Minibinder designs against the addiction module toxin RelE

The target was the bacterial addiction module toxin RelE.

Target sequence: MAKALTVDPAVLRRLRESPKPEKIECLLALCELIEGFGRPHIHSGLGIRKLGNRLFECRAGLALRFVFLDRPDDLFVSFLGNHDEIKALLRSRKYR

Starting binder sequence: MEIKEIKKILEEEGIKFSSSKKGDVAALEKALEEIVKENKLKLSDFELEVFVEDDKIIAGLLQSKNGKVLPFKRNKSLDEIKEKIIKFIKES

Co-folded model of the target and the binder:
Amino acid sequence: MAKALTVDPAVLRRLRESPKPEKIECLLALCELIEGFGRPHIHSGLGIRKLGNRLFECRAGLALRFVFLDRPDDLFVSFLGNHDEIKALLRSRKYR
Amino acid sequence: MEIKEIKKILEEEGIKFSSSKKGDVAALEKALEEIVKENKLKLSDFELEVFVEDDKIIAGLLQSKNGKVLPFKRNKSLDEIKEKIIKFIKES
């Protein structure tokens, strides 16, 4: 019943290049995301925040966050970065 | 077919193993052998990465070439992980 999860190749590359502890935290966050997005009582651990129309972020450990789109047929994870990188991304206006 | 040979075949087909620990990894490799035999699937369309601590899977990621992914974590049983992987491969 969970939505399919699709990940941008750039995000997958960032994950492959990440140190093992960060990579594990990111994978655990993705597990919680695929199971809990859209279910109010399950959001508690991820810190999901709406950034715009169908655009969200969630925590991926202490330092990183995923940015994702809620599309009709899937959740599309488009970015992985720290707080400053996400601020820069949003200023670029690539995600409306 | 020995587990070692299955792991080598899966790695040559694009399945990646990030740990050499025994236990859950060996069980997962055996489950993948069953998937290869029963479904005649082309495993080169997938990549699998597994992280292990104390011979138990703590996290993993199965990804297809079309960008779909299946993240998984240690559940109450390894059978749940196996079932999710089988379903993902068959549906991809």
């Amino acid at each position: 019943m969970a939505k399919a999860l699709t990940v941008d190749p750039a995000v997958l590359r960032r994950l492959r290049e990440s140190p093992k502890p960060e990579k594990i935290e990111c994978l655990l966050a993705l597990c919680e995301l695929i199971e809990g997005f859209g279910r109010p009582h399950i959001h508690s651990g991820l810190g999901i925040r709406k950034l715009g129309n169908r655009l969200f972020e969630c925590r991926a450990g202490l330092a990183l966050r995923f940015v994702f789109l809620d599309r009709p047929d899937d959740l599309f994870v488009s970015f992985l970065g720290n707080h400053d990188e996400i601020k820069a991304l949003l200023r670029s206006r690539k995600y409306r | 077919m020995e587990i070692k040979e299955i792991k080598k075949i899966l790695e040559e087909e694009g399945i990646k193993f990030s740990s050499s620990k025994k236990g859950d990894v060996a069980a997962l490799e055996k489950a993948l052998e069953e998937i290869v035999k029963e479904n005649k699937l082309k495993l080169s369309d997938f990549e699998l990465e597994v992280f292990v601590e104390d011979d138990k899977i703590i996290a993993g990621l199965l990804q297809s070439k079309n960008g779909k992914v299946l993240p998984f974590k240690r559940n109450k049983s390894l059978d749940e992980i196996k079932e999710k992987i089988i379903k993902f491969i068959k549906e991809s």

All structures and binding changes here came from computed predictions, and none was measured.

The first design made the binder mutations Phe51Pro/Lys73Ala. Phe51, on the first strand, lay against target Lys20, Lys23, Ile24 and Leu27, while Lys73, in a loop, rested on target Leu28 and Cys31. The variant was predicted to bind about as well as the parent sequence. Proline kept the same partners and alanine nearly lost contact, but small gains elsewhere, including a backbone hydrogen bond from binder Val52 to target Lys20, may have compensated.

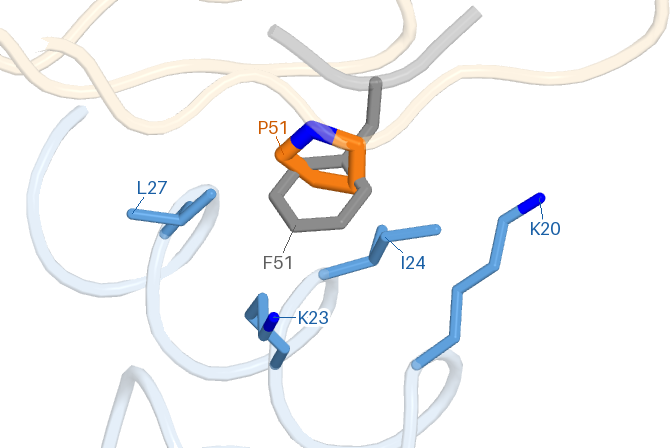
Phe51Pro beside target Lys20, Lys23, Ile24 and Leu27, with the old side chain gray, the new one orange and the target blue. Only one of the repeated predictions is pictured each time, with dashes for its possible hydrogen bonds; the discussion ignores those that don't recur across predictions.

Next came Phe51Leu/Ile58Val/Ala59Ser/Lys68Gln. Besides Phe51, this changed Ile58 and Ala59 on the second strand, the former grazing target Ile24 and Leu28 and the latter sitting on Leu27, and Lys68, which brushed target Leu5 and Thr6. The prediction was a regression from the parent sequence. Leu51 no longer reached target Lys20, and Ser59 set a polar group against Leu27. Either could have outweighed the new polar contacts with target Arg16.

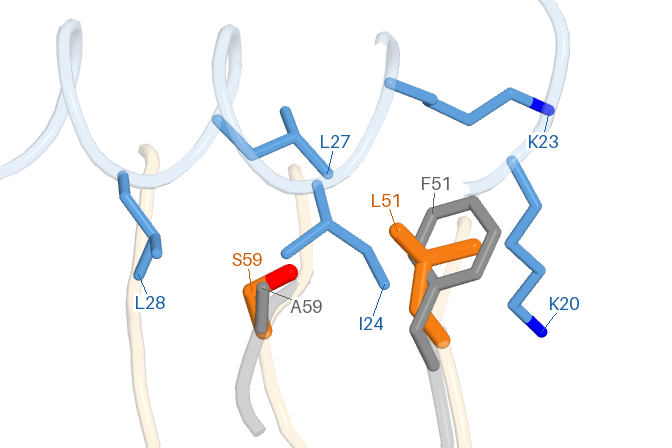
Phe51Leu and Ala59Ser with target Lys20, Lys23, Ile24, Leu27 and Leu28.

Glu49Trp/Phe51Tyr/Ile58Arg/Phe72Gln revisited positions 51 and 58, removed Glu49's salt bridge to target Lys23, and replaced Phe72, a third-strand residue that only skimmed target Cys31. It performed far worse than the parent sequence in the model, which found no reliable placement. Losing a charge pair and putting arginine near a hydrophobic patch were both plausible costs, but neither was isolated.

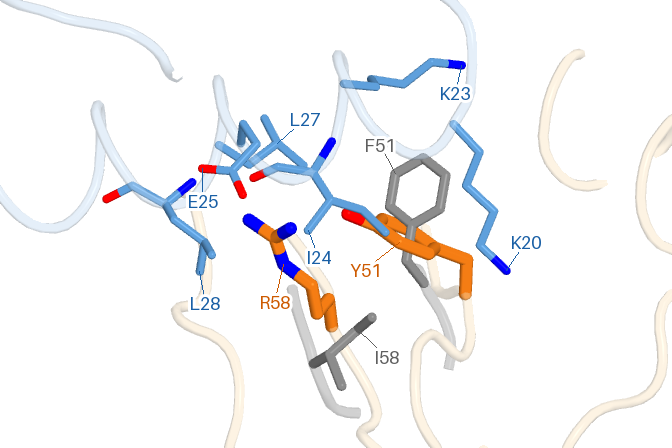
Phe51Tyr and Ile58Arg laid onto the parent's pose, near target Lys20, Lys23, Ile24 and Leu27.

Lys16Trp changed a binder loop residue that had no consistent contact with the target. The variant was predicted to bind better and became the parent sequence. Tryptophan made no lasting contact either, so the interface did not explain the gain.

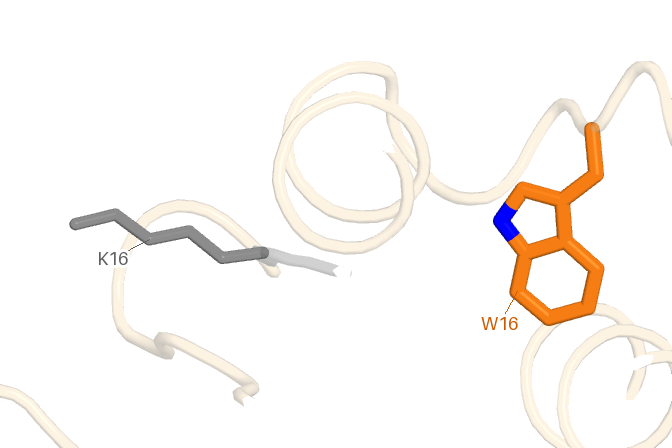
Lys16Trp, with the old binder laid onto the new pose and no target residue near enough to draw.

Pro71Val altered the third strand where proline nestled among target Leu5, Leu30, Cys31 and Ile34. The computed result was a step down from the parent sequence. Valine lost Ile34 while keeping the others, and binder Ile58 and Gln63 settled against target Ile24 and Leu12. In this background, proline's compact ring may have fitted the hydrophobic patch more fully.

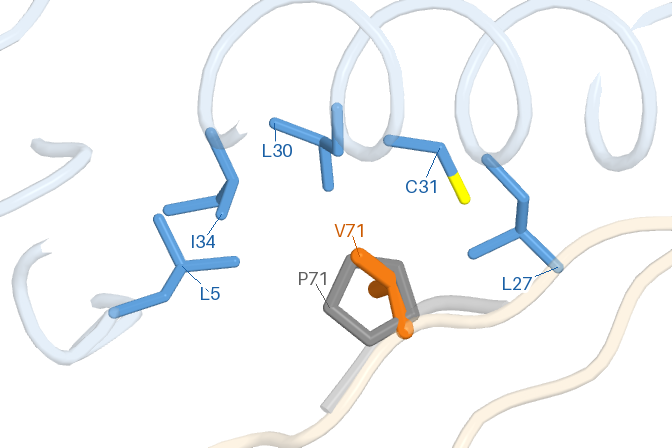
Pro71Val among target Leu5, Leu27, Leu30, Cys31 and Ile34.

Glu49Phe/Phe51Tyr/Val69Ala/Pro71Val combined changes at the Lys23 salt bridge and both hydrophobic patches with one at Val69, which hydrogen-bonded to the backbone of target Leu5 and leaned on Leu5 and Val7. Its predicted performance was worse than the parent's. The pose shifted: Phe49 met target Arg16, Tyr51 held only Lys20 and Ile24, and Val71 again missed Ile34. Ala69 kept the backbone bond but lost the side-chain packing, so a generally thinner interface was the likely cause.

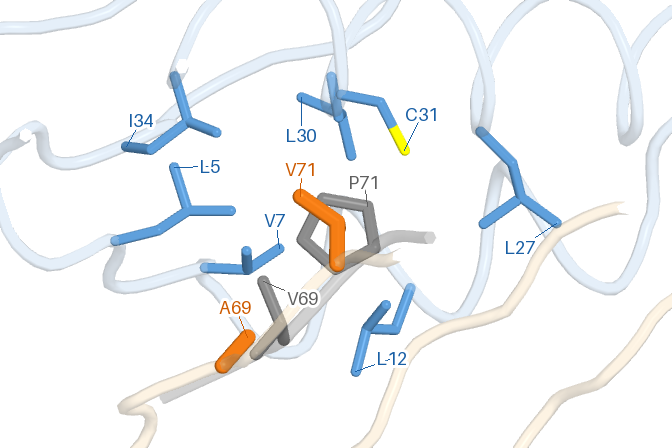
Pro71Val and Val69Ala with target Leu5, Val7, Leu30, Cys31 and Ile34.

Lys68Tyr/Lys87Ile replaced two peripheral lysines, one beside target Leu5 and Thr6, the other on the binder's third helix and just reaching target Met1. Binding was predicted to be about equal, and the parent sequence stayed. Tyr68 lay across target Ala4 and Thr6, but binder Gly67 lost its backbone hydrogen bond to Val7, perhaps cancelling the benefit. Ile87 remained marginal.

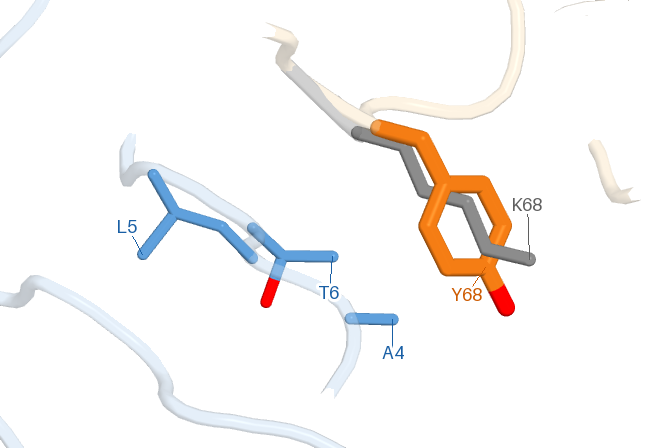
Lys68Tyr next to target Ala4, Leu5 and Thr6.

Glu49Trp/Ala59Leu/Gly67Ile/Pro71Phe enlarged four interface residues: the partner of target Lys23, the alanine on Leu27, the loop glycine bonded to Val7, and the proline by Leu30 and Cys31. The model showed a large regression, with no dependable pose. Crowding seemed likely, though no single mutation could be blamed.

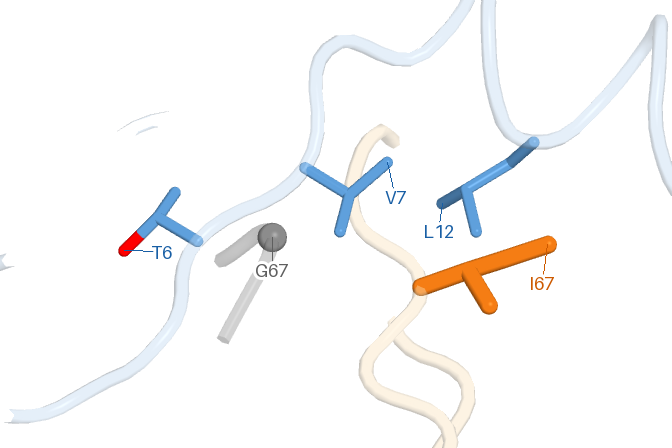
Gly67Ile laid onto the parent's pose, near target Thr6, Val7 and Leu12.

Val52Ala/Leu61Met/Pro71Phe/Lys73Arg changed a valine that grazed target Lys20 and a second-strand leucine resting on Leu27, along with Pro71 and Lys73, which both touched Cys31. It was predicted to perform worse than the parent sequence. The binder docked differently, with Met61 on target Glu35, Phe71 on Glu32, and Arg73 salt-bridged to Glu25 and Glu32. Hydrophobic side chains had thus traded nonpolar partners for acidic ones, probably a poor exchange.

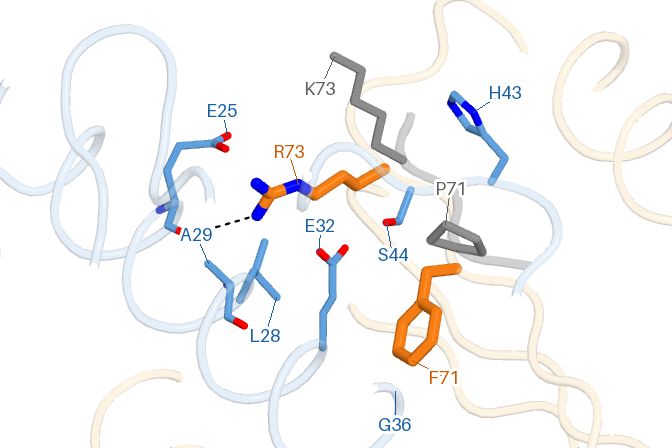
Pro71Phe and Lys73Arg near target Glu25, Leu28 and Glu32, with the old binder laid onto the new pose.

Phe72Trp enlarged the aromatic residue that only skimmed target Cys31. The variant was predicted to bind far worse, and no trustworthy pose emerged. So slight a contact could hardly account for this. Neighboring side chains on a strand point opposite ways, so Phe72 may have packed into the binder and supported the strand presenting residue 71.

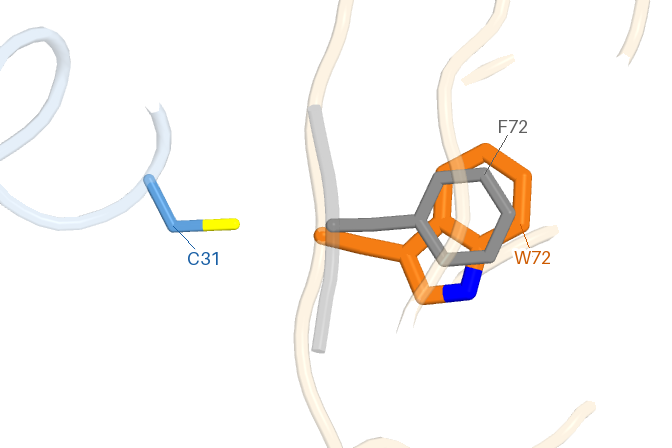
Phe72Trp beside target Cys31.

Leu61Ile swapped the leucine on target Leu27 for its isomer. The prediction showed essentially no change, and the parent sequence was retained. Isoleucine kept the contact, suggesting that either branching pattern suited this spot.

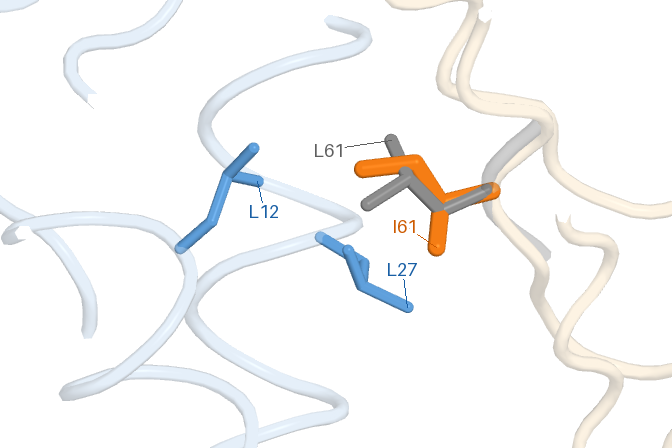
Leu61Ile with target Leu12 and Leu27.

Pro71Ile returned to the proline among target Leu5, Leu30, Cys31 and Ile34. Its modelled performance was far worse than the parent's, with no credible placement. Isoleucine is just one carbon larger than valine, which had still docked, so the site appeared to have a tight size limit.

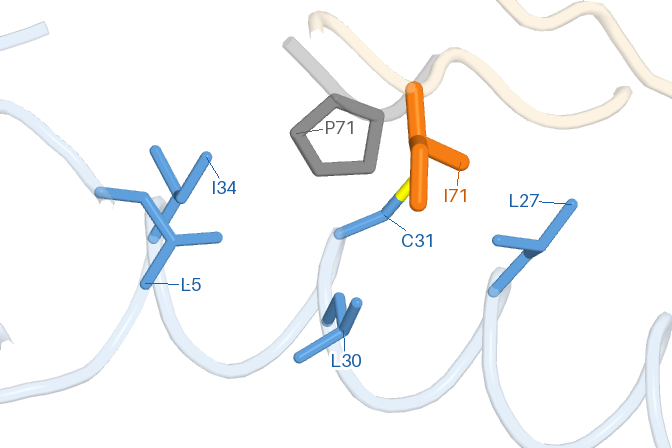
Pro71Ile laid onto the parent's pose, among target Leu5, Leu30, Cys31 and Ile34.

Glu49Asn/Gln63Val/Lys68Asp/Pro71His changed the partner of target Lys23, residues lightly touching Leu12 and Thr6, and the same proline. Predicted binding was far worse, and the pose could not be established. A bulky, polar histidine in the hydrophobic patch and the lost salt bridge were both possible causes.

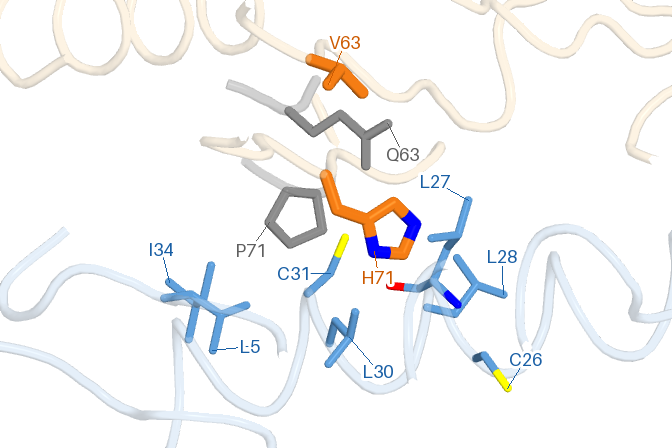
Pro71His and Gln63Val laid onto the parent's pose, with target Leu5, Leu27, Leu30, Cys31 and Ile34.

Gly67Asn/Lys73Arg changed the loops at either end of the third strand, where glycine bonded to the backbone of target Val7 and lysine lay on Leu28 and Cys31. The computed result was an improvement, and this became the parent sequence. Asn67 preserved the backbone bond and added contact with target Pro9. Arg73 kept lysine's packing and formed salt bridges with target Glu32 and Glu35, probably helped by its long reach and broad charged tip. Both added contacts without giving any up, though their contributions were not separated.

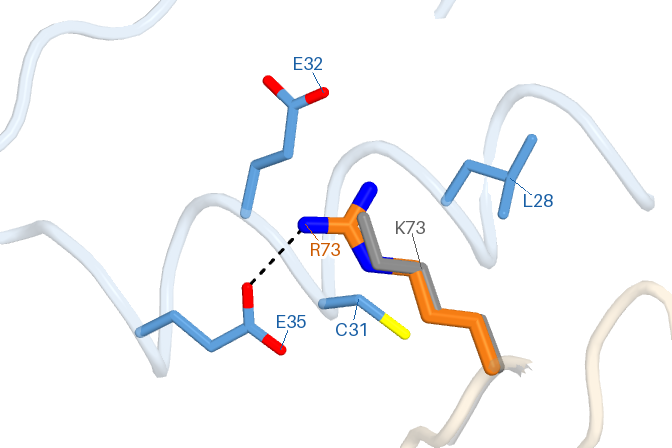
Lys73Arg with target Leu28, Cys31, Glu32 and Glu35.

Pro71Ala/Phe72Lys altered the proline in the Leu30 patch and its neighbor by target Cys31. The variant was predicted to perform far worse than the parent sequence and had no reliable pose. Alanine may have underfilled the patch, and a charge at 72 would be costly if that side chain was buried in the binder.

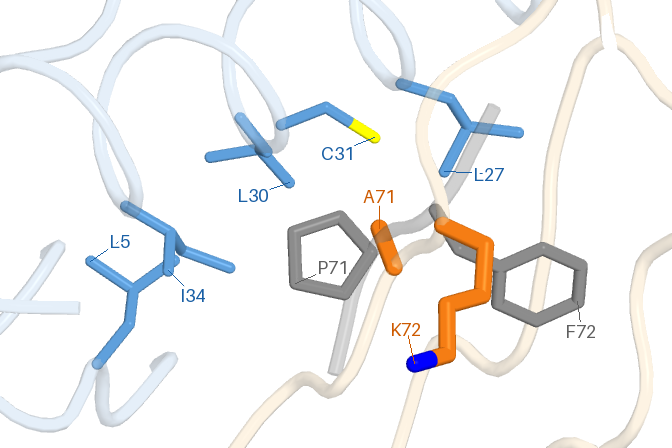
Pro71Ala and Phe72Lys laid onto the parent's pose, near target Leu5, Leu30, Cys31 and Ile34.

Glu47Pro/Leu61Ile/Pro71Val/Lys82Ile replaced a loop glutamate salt-bridged to target Arg16, the leucine on Leu27, the proline by Leu30, and a lysine with no regular target contact. It was predicted to bind better and became the parent sequence. Ile61 held target Leu27, Val71 touched Leu5, Leu30 and Cys31, and binder Ile58 gained Ile24. Pro47 and Ile82 made no steady contact, and binder Ile3 and Glu5 lost their hold on target Lys20, Ile24 and Lys23. These contacts did not explain the gain. Alone in an earlier parent, Leu61Ile had been neutral and Pro71Val unfavorable, so the other mutations or the changed background presumably mattered.

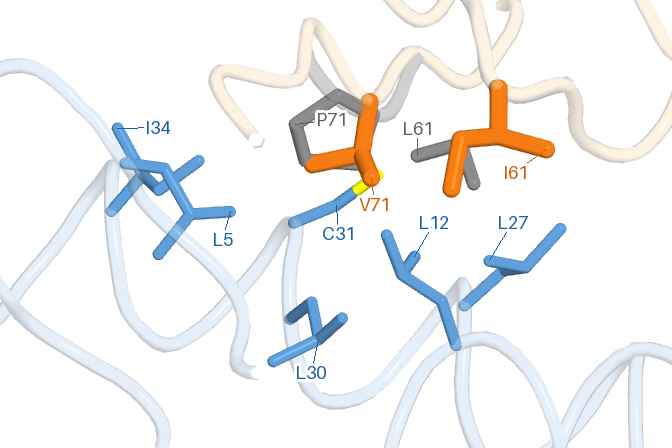
Pro71Val and Leu61Ile with target Leu5, Leu12, Leu27, Leu30, Cys31 and Ile34.

Phe72Tyr added a hydroxyl to the ring that skimmed target Cys31. The prediction was a large regression from the parent sequence. The binder adopted a different pose, and tyrosine had no steady target contact. This again suggested a snug, nonpolar space within the binder.

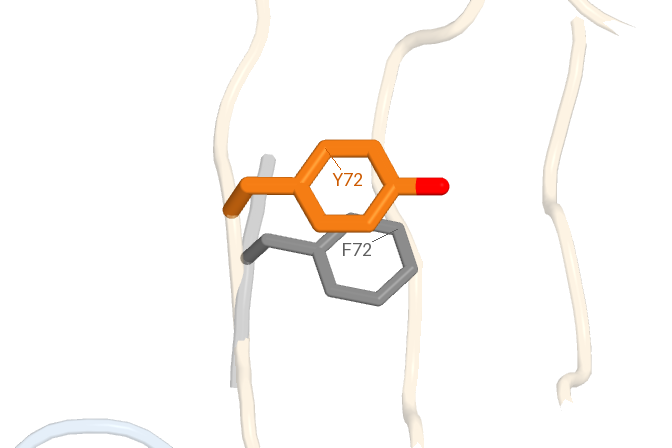
Phe72Tyr, with the old binder laid onto the new pose and no target residue near enough to draw.

The best design carried Lys16Trp/Glu47Pro/Leu61Ile/Gly67Asn/Pro71Val/Lys73Arg/Lys82Ile. It was predicted to bind far better than the starting binder, with a confidently modelled interface.

Final binder sequence: MEIKEIKKILEEEGIWFSSSKKGDVAALEKALEEIVKENKLKLSDFPLEVFVEDDKIIAGILQSKNNKVLVFRRNKSLDEIIEKIIKFIKES

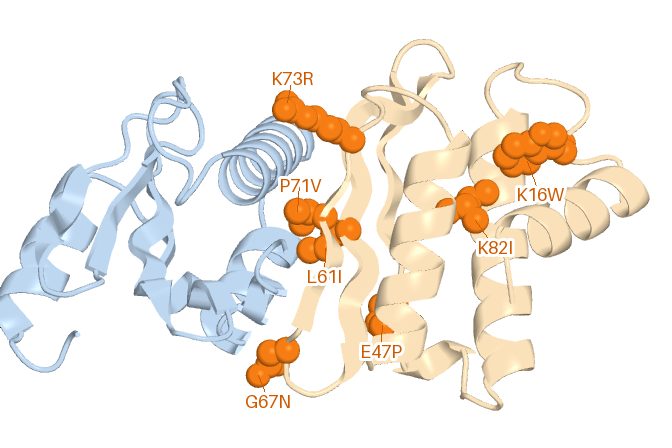
The final complex, with the target pale blue, the binder pale orange and the mutated side chains as orange spheres.

Overall, the predictions favored a binder sheet that paired with the target's Leu5 to Val7 strand and covered the hydrophobic helix face from Ile24 to Cys31. Binder Asn67 and Val69 supplied the backbone bonds, with their side chains on target Pro9 and on Leu5 and Val7, respectively. Nonpolar residues suited the center: Phe51 across target Lys20, Lys23, Ile24 and Leu27, Ile58 on Ile24, and a small Ala59 with leucine or isoleucine at 61 on Leu27. Position 71 called for a compact side chain against target Leu5, Leu30 and Cys31, either proline or, in the final background, valine. Complementary charges flanked this core, with binder Glu49 meeting target Lys23 and Arg73 meeting Glu35.

The predictions argued most clearly against anything larger than valine at 71 and against replacing Phe72, despite its slight target contact. Every design that replaced Glu49 also fared worse, though always alongside other mutations. Trp16, Pro47 and Ile82 came with predicted gains but had no steady target contact, so they offered no rule for the interface.